# Shaping a minibinder around an acetyltransferase helix

Let's begin with a valine. It sits on a helix of our target, a ribosomal-protein-alanine N-acetyltransferase from Pseudomonadota, with acidic side chains a turn away on either side. Facing it was a three-helix minibinder of 63 residues.

Target: MILETERLSLRPLAARDAERLFPLLNDPEVMAHWDVPEIDDPDLVRVIVEGQVAEADAGKAMHWTIHTLAGDEFLGACDLSEIDRWHKRAEIGFMLGRGAWGQGYALEAMRSVVGYAATLGLRRLSARTHLGNLRSDALLEKLGFEEEGLLRGHVLRDGEHRDCRLFGLLL

Starting binder: MTAQEIAKKILKLANEYLDAKKITEEEFEAIKLAIGEIYGKGIYESMKERFEKLLELVKKRFG

Every structure here was computed, and every verdict on binding is a prediction drawn from those structures, with nothing measured.

That valine is the target's V47, flanked by D43 and E50. Hydrophobic L44 and I48 share its helix, and the preceding loop carries V36, I39, D40 and D41. Each design edited the binder and was compared with the best so far, which I'll call the template.

## 1. G42→N

We can flag G42→N as probably indistinguishable from the template in binding. This loop glycine had only grazed the target's D35, and asparagine brushed D35, H154 and V155. Nearby, the binder's Y44 lost touch with target V36 and P37, and its E45 with L156, which suggests those contacts mattered little. The edit was not kept.

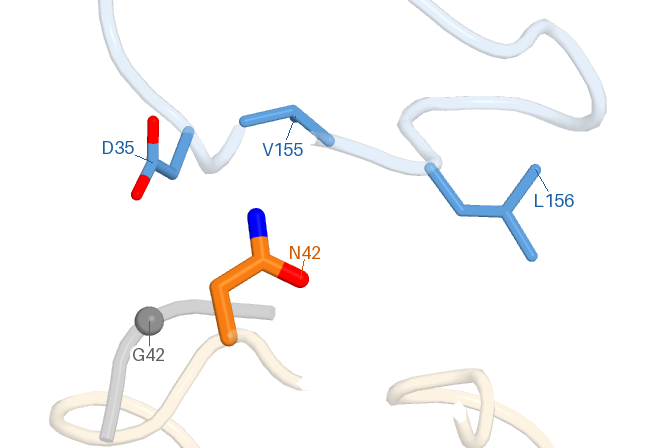
G42→N near target D35, V155 and L156, with the old side chain gray, the new one orange and target residues blue. These views use one predicted model apiece and draw its polar contacts as dashes; the discussion ignores those that don't recur across predictions.

## 2. L11→Y, K32→E and E45→Q

In the variant with L11→Y, K32→E and E45→Q, the predicted interaction was greatly weakened, and the binder could not be placed reliably. On helix 1, L11 had rested against the target's D43 and V47. On helix 2, K32 had touched V47 and formed a salt bridge with E50, while loop residue E45 had met L156. Glutamate facing E50 probably brought repulsion, though the bulky tyrosine may also have hurt.

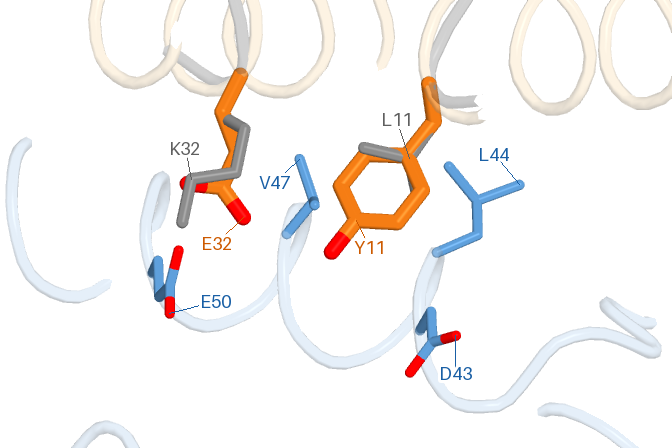
L11→Y and K32→E, overlaid on the template's pose, by target D43, L44, V47 and E50.

## 3. G36→A

For G36→A, binding was expected to rise. Glycine on helix 2 had scarcely reached the target's V47, whereas alanine's methyl group settled against it. That probably filled a small hydrophobic gap, and alanine also favors a helix more than glycine does. This design became the template.

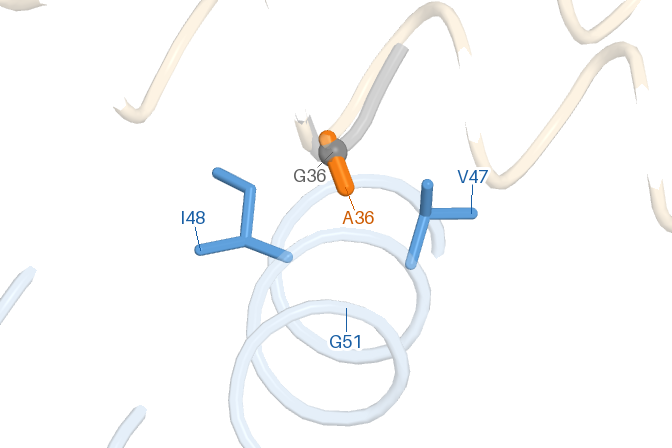
G36→A beside target V47, I48 and G51.

## 4. K8→H, L11→E and Y44→P

At a glance, K8→H, L11→E and Y44→P seemed to hurt predicted binding badly, leaving no dependable complex. K8, on helix 1, had paired with the target's D40 and leaned on D41, and mostly neutral histidine is a poor substitute for its charge. Glutamate at 11 would put an acid beside target D43 and V47. Loop residue Y44 had no stable contact in this template, but proline could have distorted the backbone.

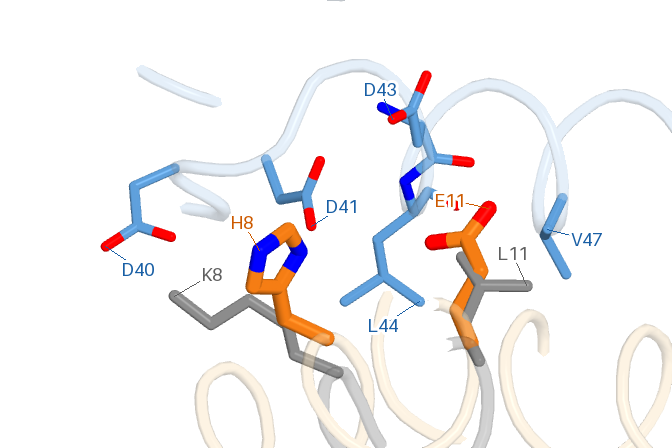
L11→E and K8→H, overlaid on the template's pose, by target D40, D41, D43 and V47.

## 5. A7→R, Y39→R and M47→F

Once A7→R, Y39→R and M47→F were introduced, the modelled interaction weakened sharply, with no trustworthy placement. All three original side chains had met hydrophobic target residues: A7 on helix 1 touched L44, Y39 on helix 2 spanned V36, L44 and I48, and M47 on helix 3 touched V36. Although the site is acidic, these spots probably offered arginine little compensation for burying its charge.

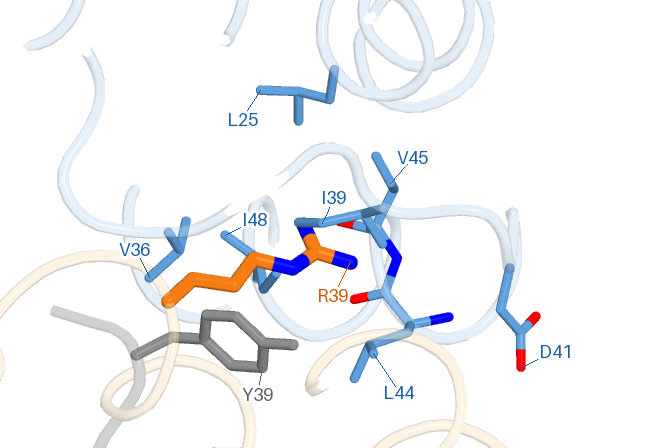
Y39→R, overlaid on the template's pose, among target V36, I39, L44 and I48.

## 6. Q4→G, A7→V and K32→R

Q4→G, A7→V and K32→R: a far worse binder by prediction, with its position unresolved. Q4, early in helix 1, had hydrogen-bonded to the backbone of target E38 and D40 while lying against I39 and L44. Glycine has no side chain for either job, and valine at 7 may have crowded L44. Arginine preserved the positive charge facing E50, but its own effect could not be separated.

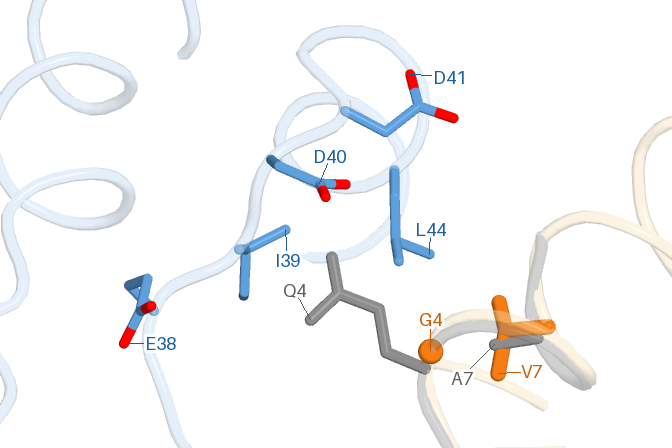
Q4→G and A7→V, overlaid on the template's pose, by target E38, I39, D40 and L44.

## 7. Q4→Y, L33→I and Y39→V

I'd flag Q4→Y, L33→I and Y39→V as probably much looser than the template. Tyrosine at 4 still touched the target's I39 and L44 and added P37, but its backbone hydrogen bond went to P37 in place of E38 and D40. On helix 2, isoleucine at 33 lost a faint contact with A54. Valine at 39 reached I48 but no longer V36 or L44, so thinner hydrophobic coverage plausibly contributed.

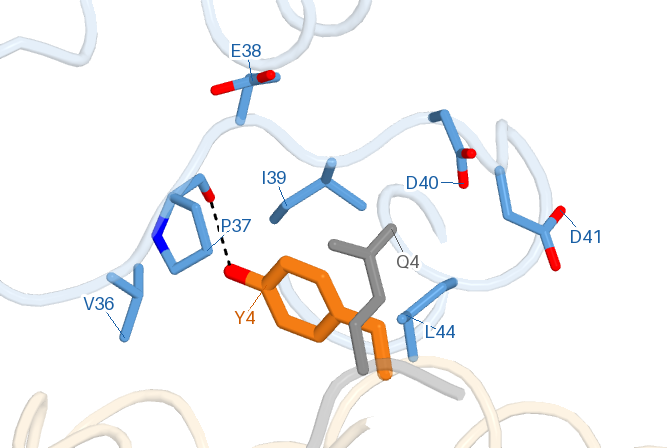
Q4→Y along target P37, E38, I39, D40 and L44.

## 8. Q4→V, K32→Y and E45→M

With Q4→V, K32→Y and E45→M, the computed interaction was severely weakened, and no clear arrangement emerged. Valine cannot make glutamine's hydrogen bonds to the target loop, and tyrosine cannot make lysine's salt bridge with E50. Either loss might explain the result, since the binder's E45 had no lasting contact to give up.

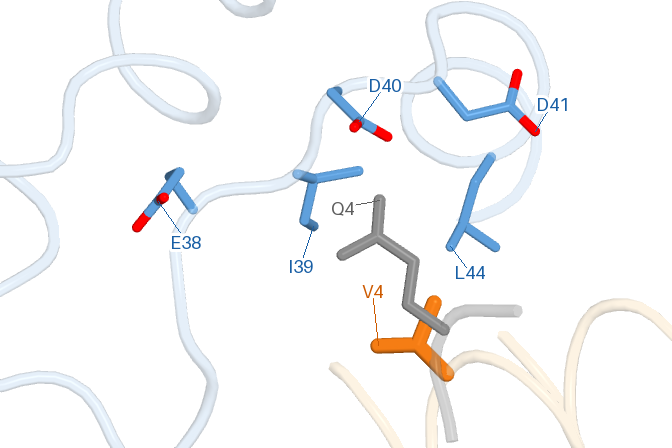
Q4→V near target E38, I39, D40 and L44.

## 9. K32→D, A36→S and E45→Q

For K32→D, A36→S and E45→Q, the expectation was a steep fall in binding, and the binder's placement was uncertain. Aspartate put a short, negative side chain where lysine had reached the target's V47 and E50. Serine made the neighboring contact with V47 more polar, while position 45 had been idle. I suspect the charge reversal most, but it was not isolated.

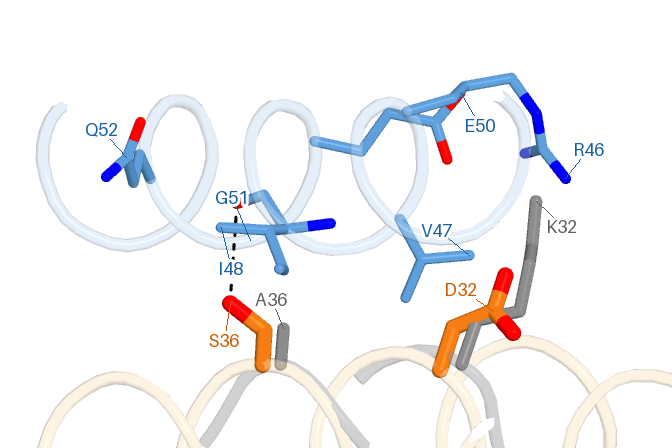
A36→S and K32→D facing target V47, I48, E50 and G51.

## 10. Q4→E, K8→E and G42→V

A quick look at Q4→E, K8→E and G42→V suggested heavy damage to predicted binding, with no credible complex. Glutamate resembles glutamine in shape but cannot donate its hydrogen bonds, and at 8 it replaced the partner of target D40 with a like charge. The acidic target loop would probably repel both. G42 had no regular contact, though valine might have strained the binder's loop.

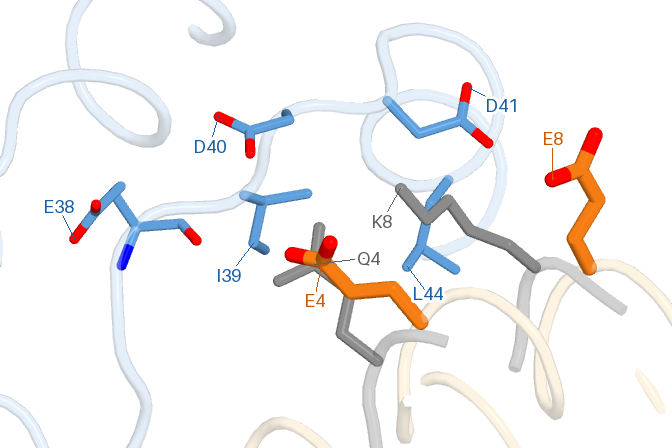
Q4→E and K8→E opposite target E38, D40 and D41.

## 11. A7→L, I35→M and G42→P

Once A7→L, I35→M and G42→P went in, predicted binding dropped a long way, and the binder found no reliable seat. A7 had touched the target's L44, and I35, on helix 2, had touched V47. Both replacements stayed hydrophobic, so shape may have been the trouble: leucine is bulkier, and methionine longer and more flexible. Proline could equally have reshaped the loop.

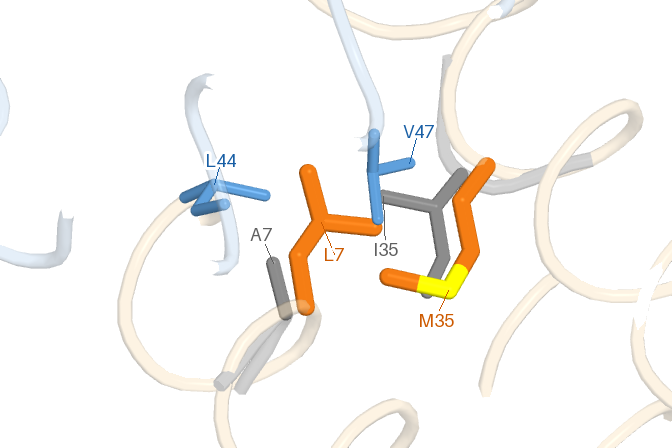
I35→M and A7→L beside target L44 and V47.

## 12. Q4→L, I35→V and Y39→F

Q4→L, I35→V and Y39→F: a much poorer predicted binder, without a well-defined position. These edits looked mild, yet leucine removed the amide that bonded to the backbone of target E38 and D40. Valine shortened the side chain meeting V47, and phenylalanine kept the ring facing V36, L44 and I48 but dropped its hydroxyl. Any of them could have contributed.

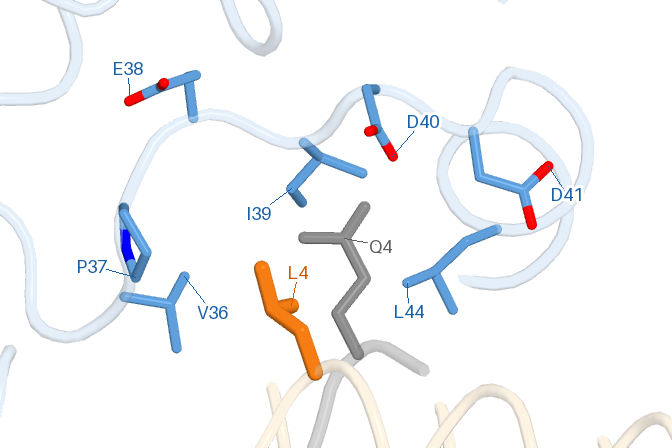
Q4→L near target E38, I39, D40 and L44.

## 13. Q4→I, K8→H and Y44→F

Flag Q4→I, K8→H and Y44→F as probably far looser than the template, with no convincing fit. Isoleucine gave up the hydrogen bonds to the target loop, and histidine was unlikely to sustain the salt bridge with D40. Since the binder's Y44 had no consistent contact, the helix 1 edits were the likelier cause.

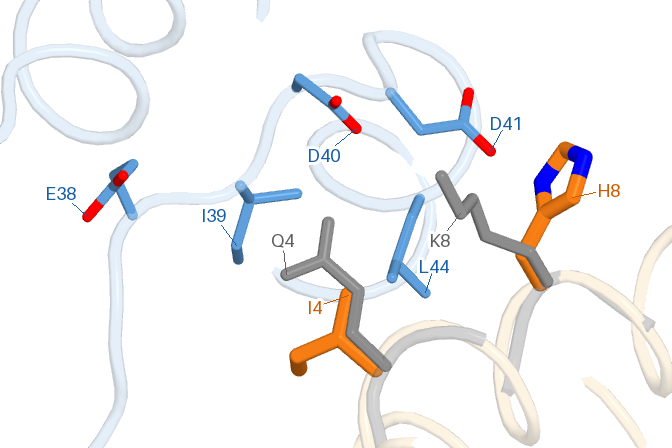
Q4→I and K8→H by target E38, I39, D40 and D41.

## 14. E29→K, G42→N and M47→K

In the design combining E29→K, G42→N and M47→K, the predicted interaction was strengthened. E29, on helix 2, had sat close to the like-charged target E50, and lysine removed that pairing without forming a stable contact. N42 made none either, while K47 still touched target V36, as methionine had. Less repulsion and a more positive binder plausibly suited this acidic site, though no single edit can claim the gain. All three entered the template.

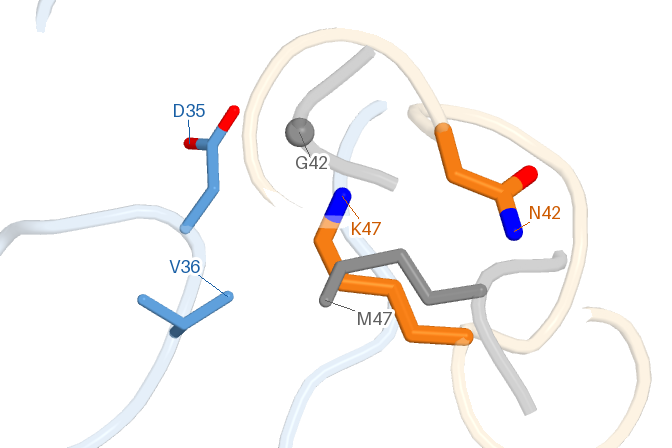
M47→K and G42→N near target D35 and V36.

## 15. K32→R, F51→L and F62→Y

For K32→R, F51→L and F62→Y, binding was expected to improve. Arginine kept lysine's contacts with the target's V47 and E50 and added a salt bridge to D43, which its broad charged tip is suited to reach. The binder's L11 shifted from D43 to L44, and its loop residue K41 gained a salt bridge with E55.

Positions 51 and 62, on helix 3, had no persistent target contact before or after, though indirect effects were possible. All three edits were carried forward. K32→R had also appeared in design 6, so that loss more likely came from its companions.

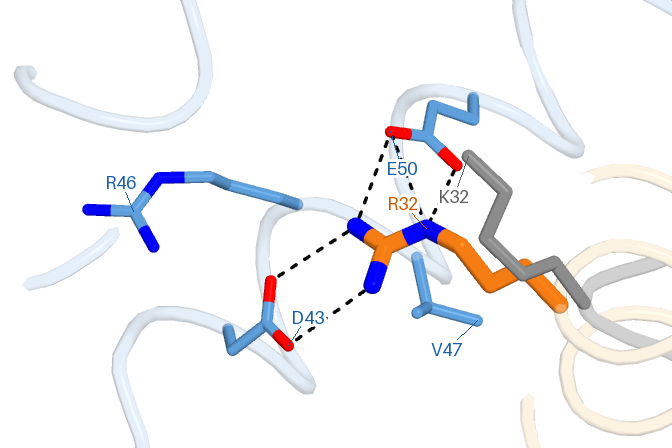
K32→R across target D43, R46, V47 and E50.

## 16. K8→F, L33→V and I35→Y

On a quick pass, K8→F, L33→V and I35→Y seemed very harmful to predicted binding, and the complex was left in doubt. Phenylalanine set an uncharged ring where lysine had met the target's D40 and D41, and tyrosine may have been too large against V47. L33 had only skimmed E50, G51 and A54, so it had less to lose.

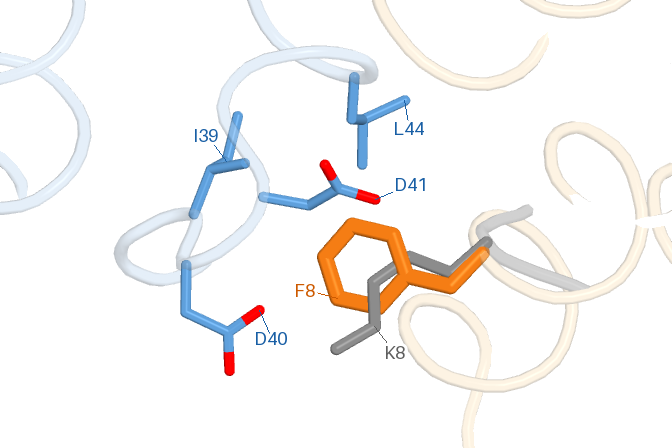
K8→F, overlaid on the template's pose, by target I39, D40, D41 and L44.

## 17. G40→S

Once G40→S was introduced, the modelled interaction weakened. Glycine on helix 2 had just brushed the target's I48, and serine formed a hydrogen bond with E55. But the binder's K41 lost its salt bridge to that same E55, and Y39 lost contact with target I39. The new bond apparently cost more than it brought, and glycine stayed.

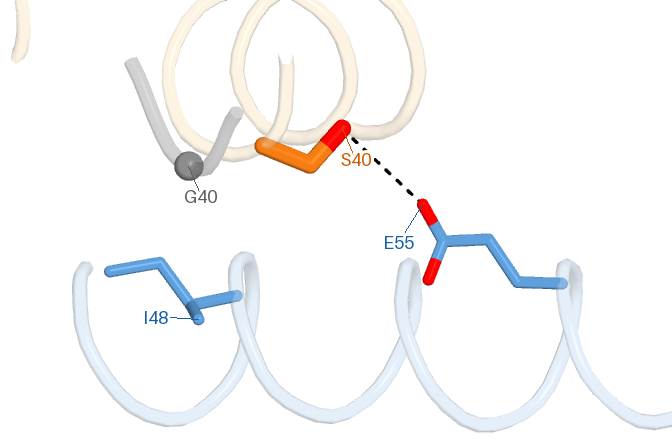
G40→S near target I48 and E55.

## 18. K8→A, R32→Q and Y39→F

K8→A, R32→Q and Y39→F: predicted to bind far worse, with no secure placement. Alanine removed the charge paired with target D40, and glutamine the charge paired with D43 and E50. Phenylalanine retained a ring for V36, I39, L44 and I48, so the lost charges were the more obvious suspects.

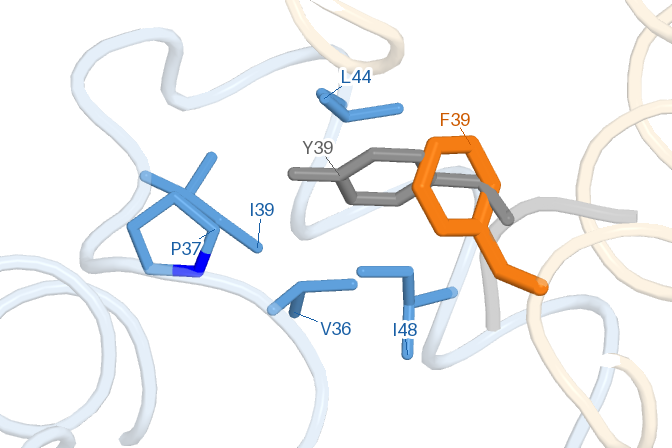
Y39→F, overlaid on the template's pose, among target V36, I39, L44 and I48.

## 19. R32→Q

We can flag R32→Q as probably much looser than the template. Glutamine still lay against the target's V47, but the salt bridges to D43 and E50 disappeared, as did the one between binder K41 and E55. This edit sufficed for a large predicted loss, which suggests that covering the valine was not enough without a positive charge.

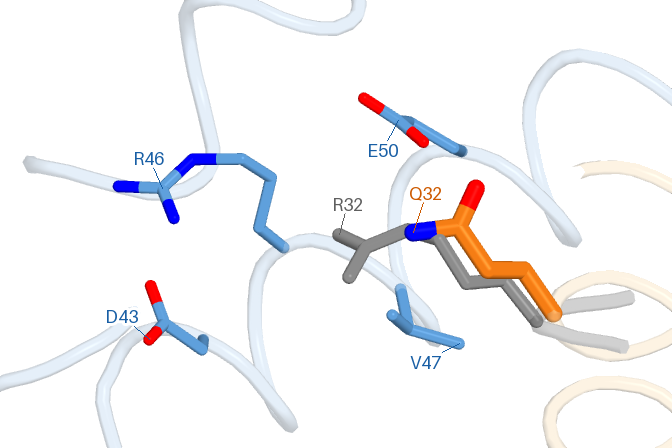
R32→Q facing target D43, R46, V47 and E50.

## What this target wants

The best was design 15, carrying E29→K, K32→R, G36→A, G42→N, M47→K, F51→L and F62→Y. It was predicted to bind far better than the start, with a confidently modelled interface.

Final binder: MTAQEIAKKILKLANEYLDAKKITEEEFKAIRLAIAEIYGKNIYESKKERLEKLLELVKKRYG

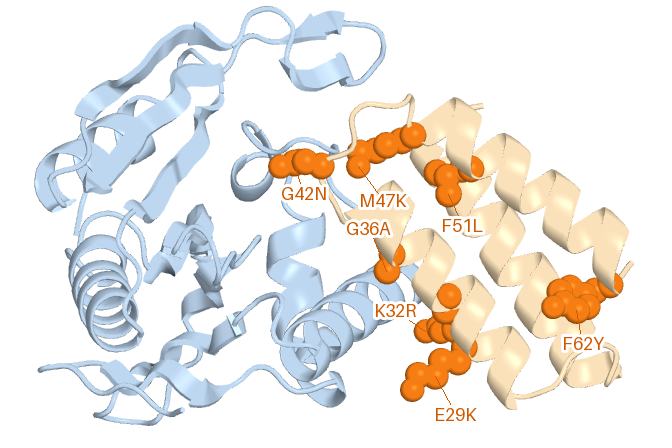
The final complex, with the target pale blue, the binder pale orange and side chains changed from the start as orange spheres.

The predictions favored a snug hydrophobic center. The binder's L11, I35 and A36 gathered around target V47, small A7 met L44, and the ring of Y39 covered V36, I39, L44 and I48. Alanine at 36 and glycine at 40 were each preferred in single-edit comparisons.

Around that center, they favored positive charges facing the target's acids. The clearest case was position 32, where arginine spanned D43 and E50, joined by K8 at D40 and K41 at E55. Q4 held the target loop's backbone with its amide. At the rim, binder K47 touched V36, and N42 hydrogen-bonded to R128 in the final model, although G42→N alone had been neutral.

The predictions argued against losing the charge at 32 or adding serine at 40. They also disfavored designs that replaced Q4, K8 or Y39, put acids opposite acids, or crowded the hydrophobic center, though those edits always came in groups and their individual costs remain uncertain.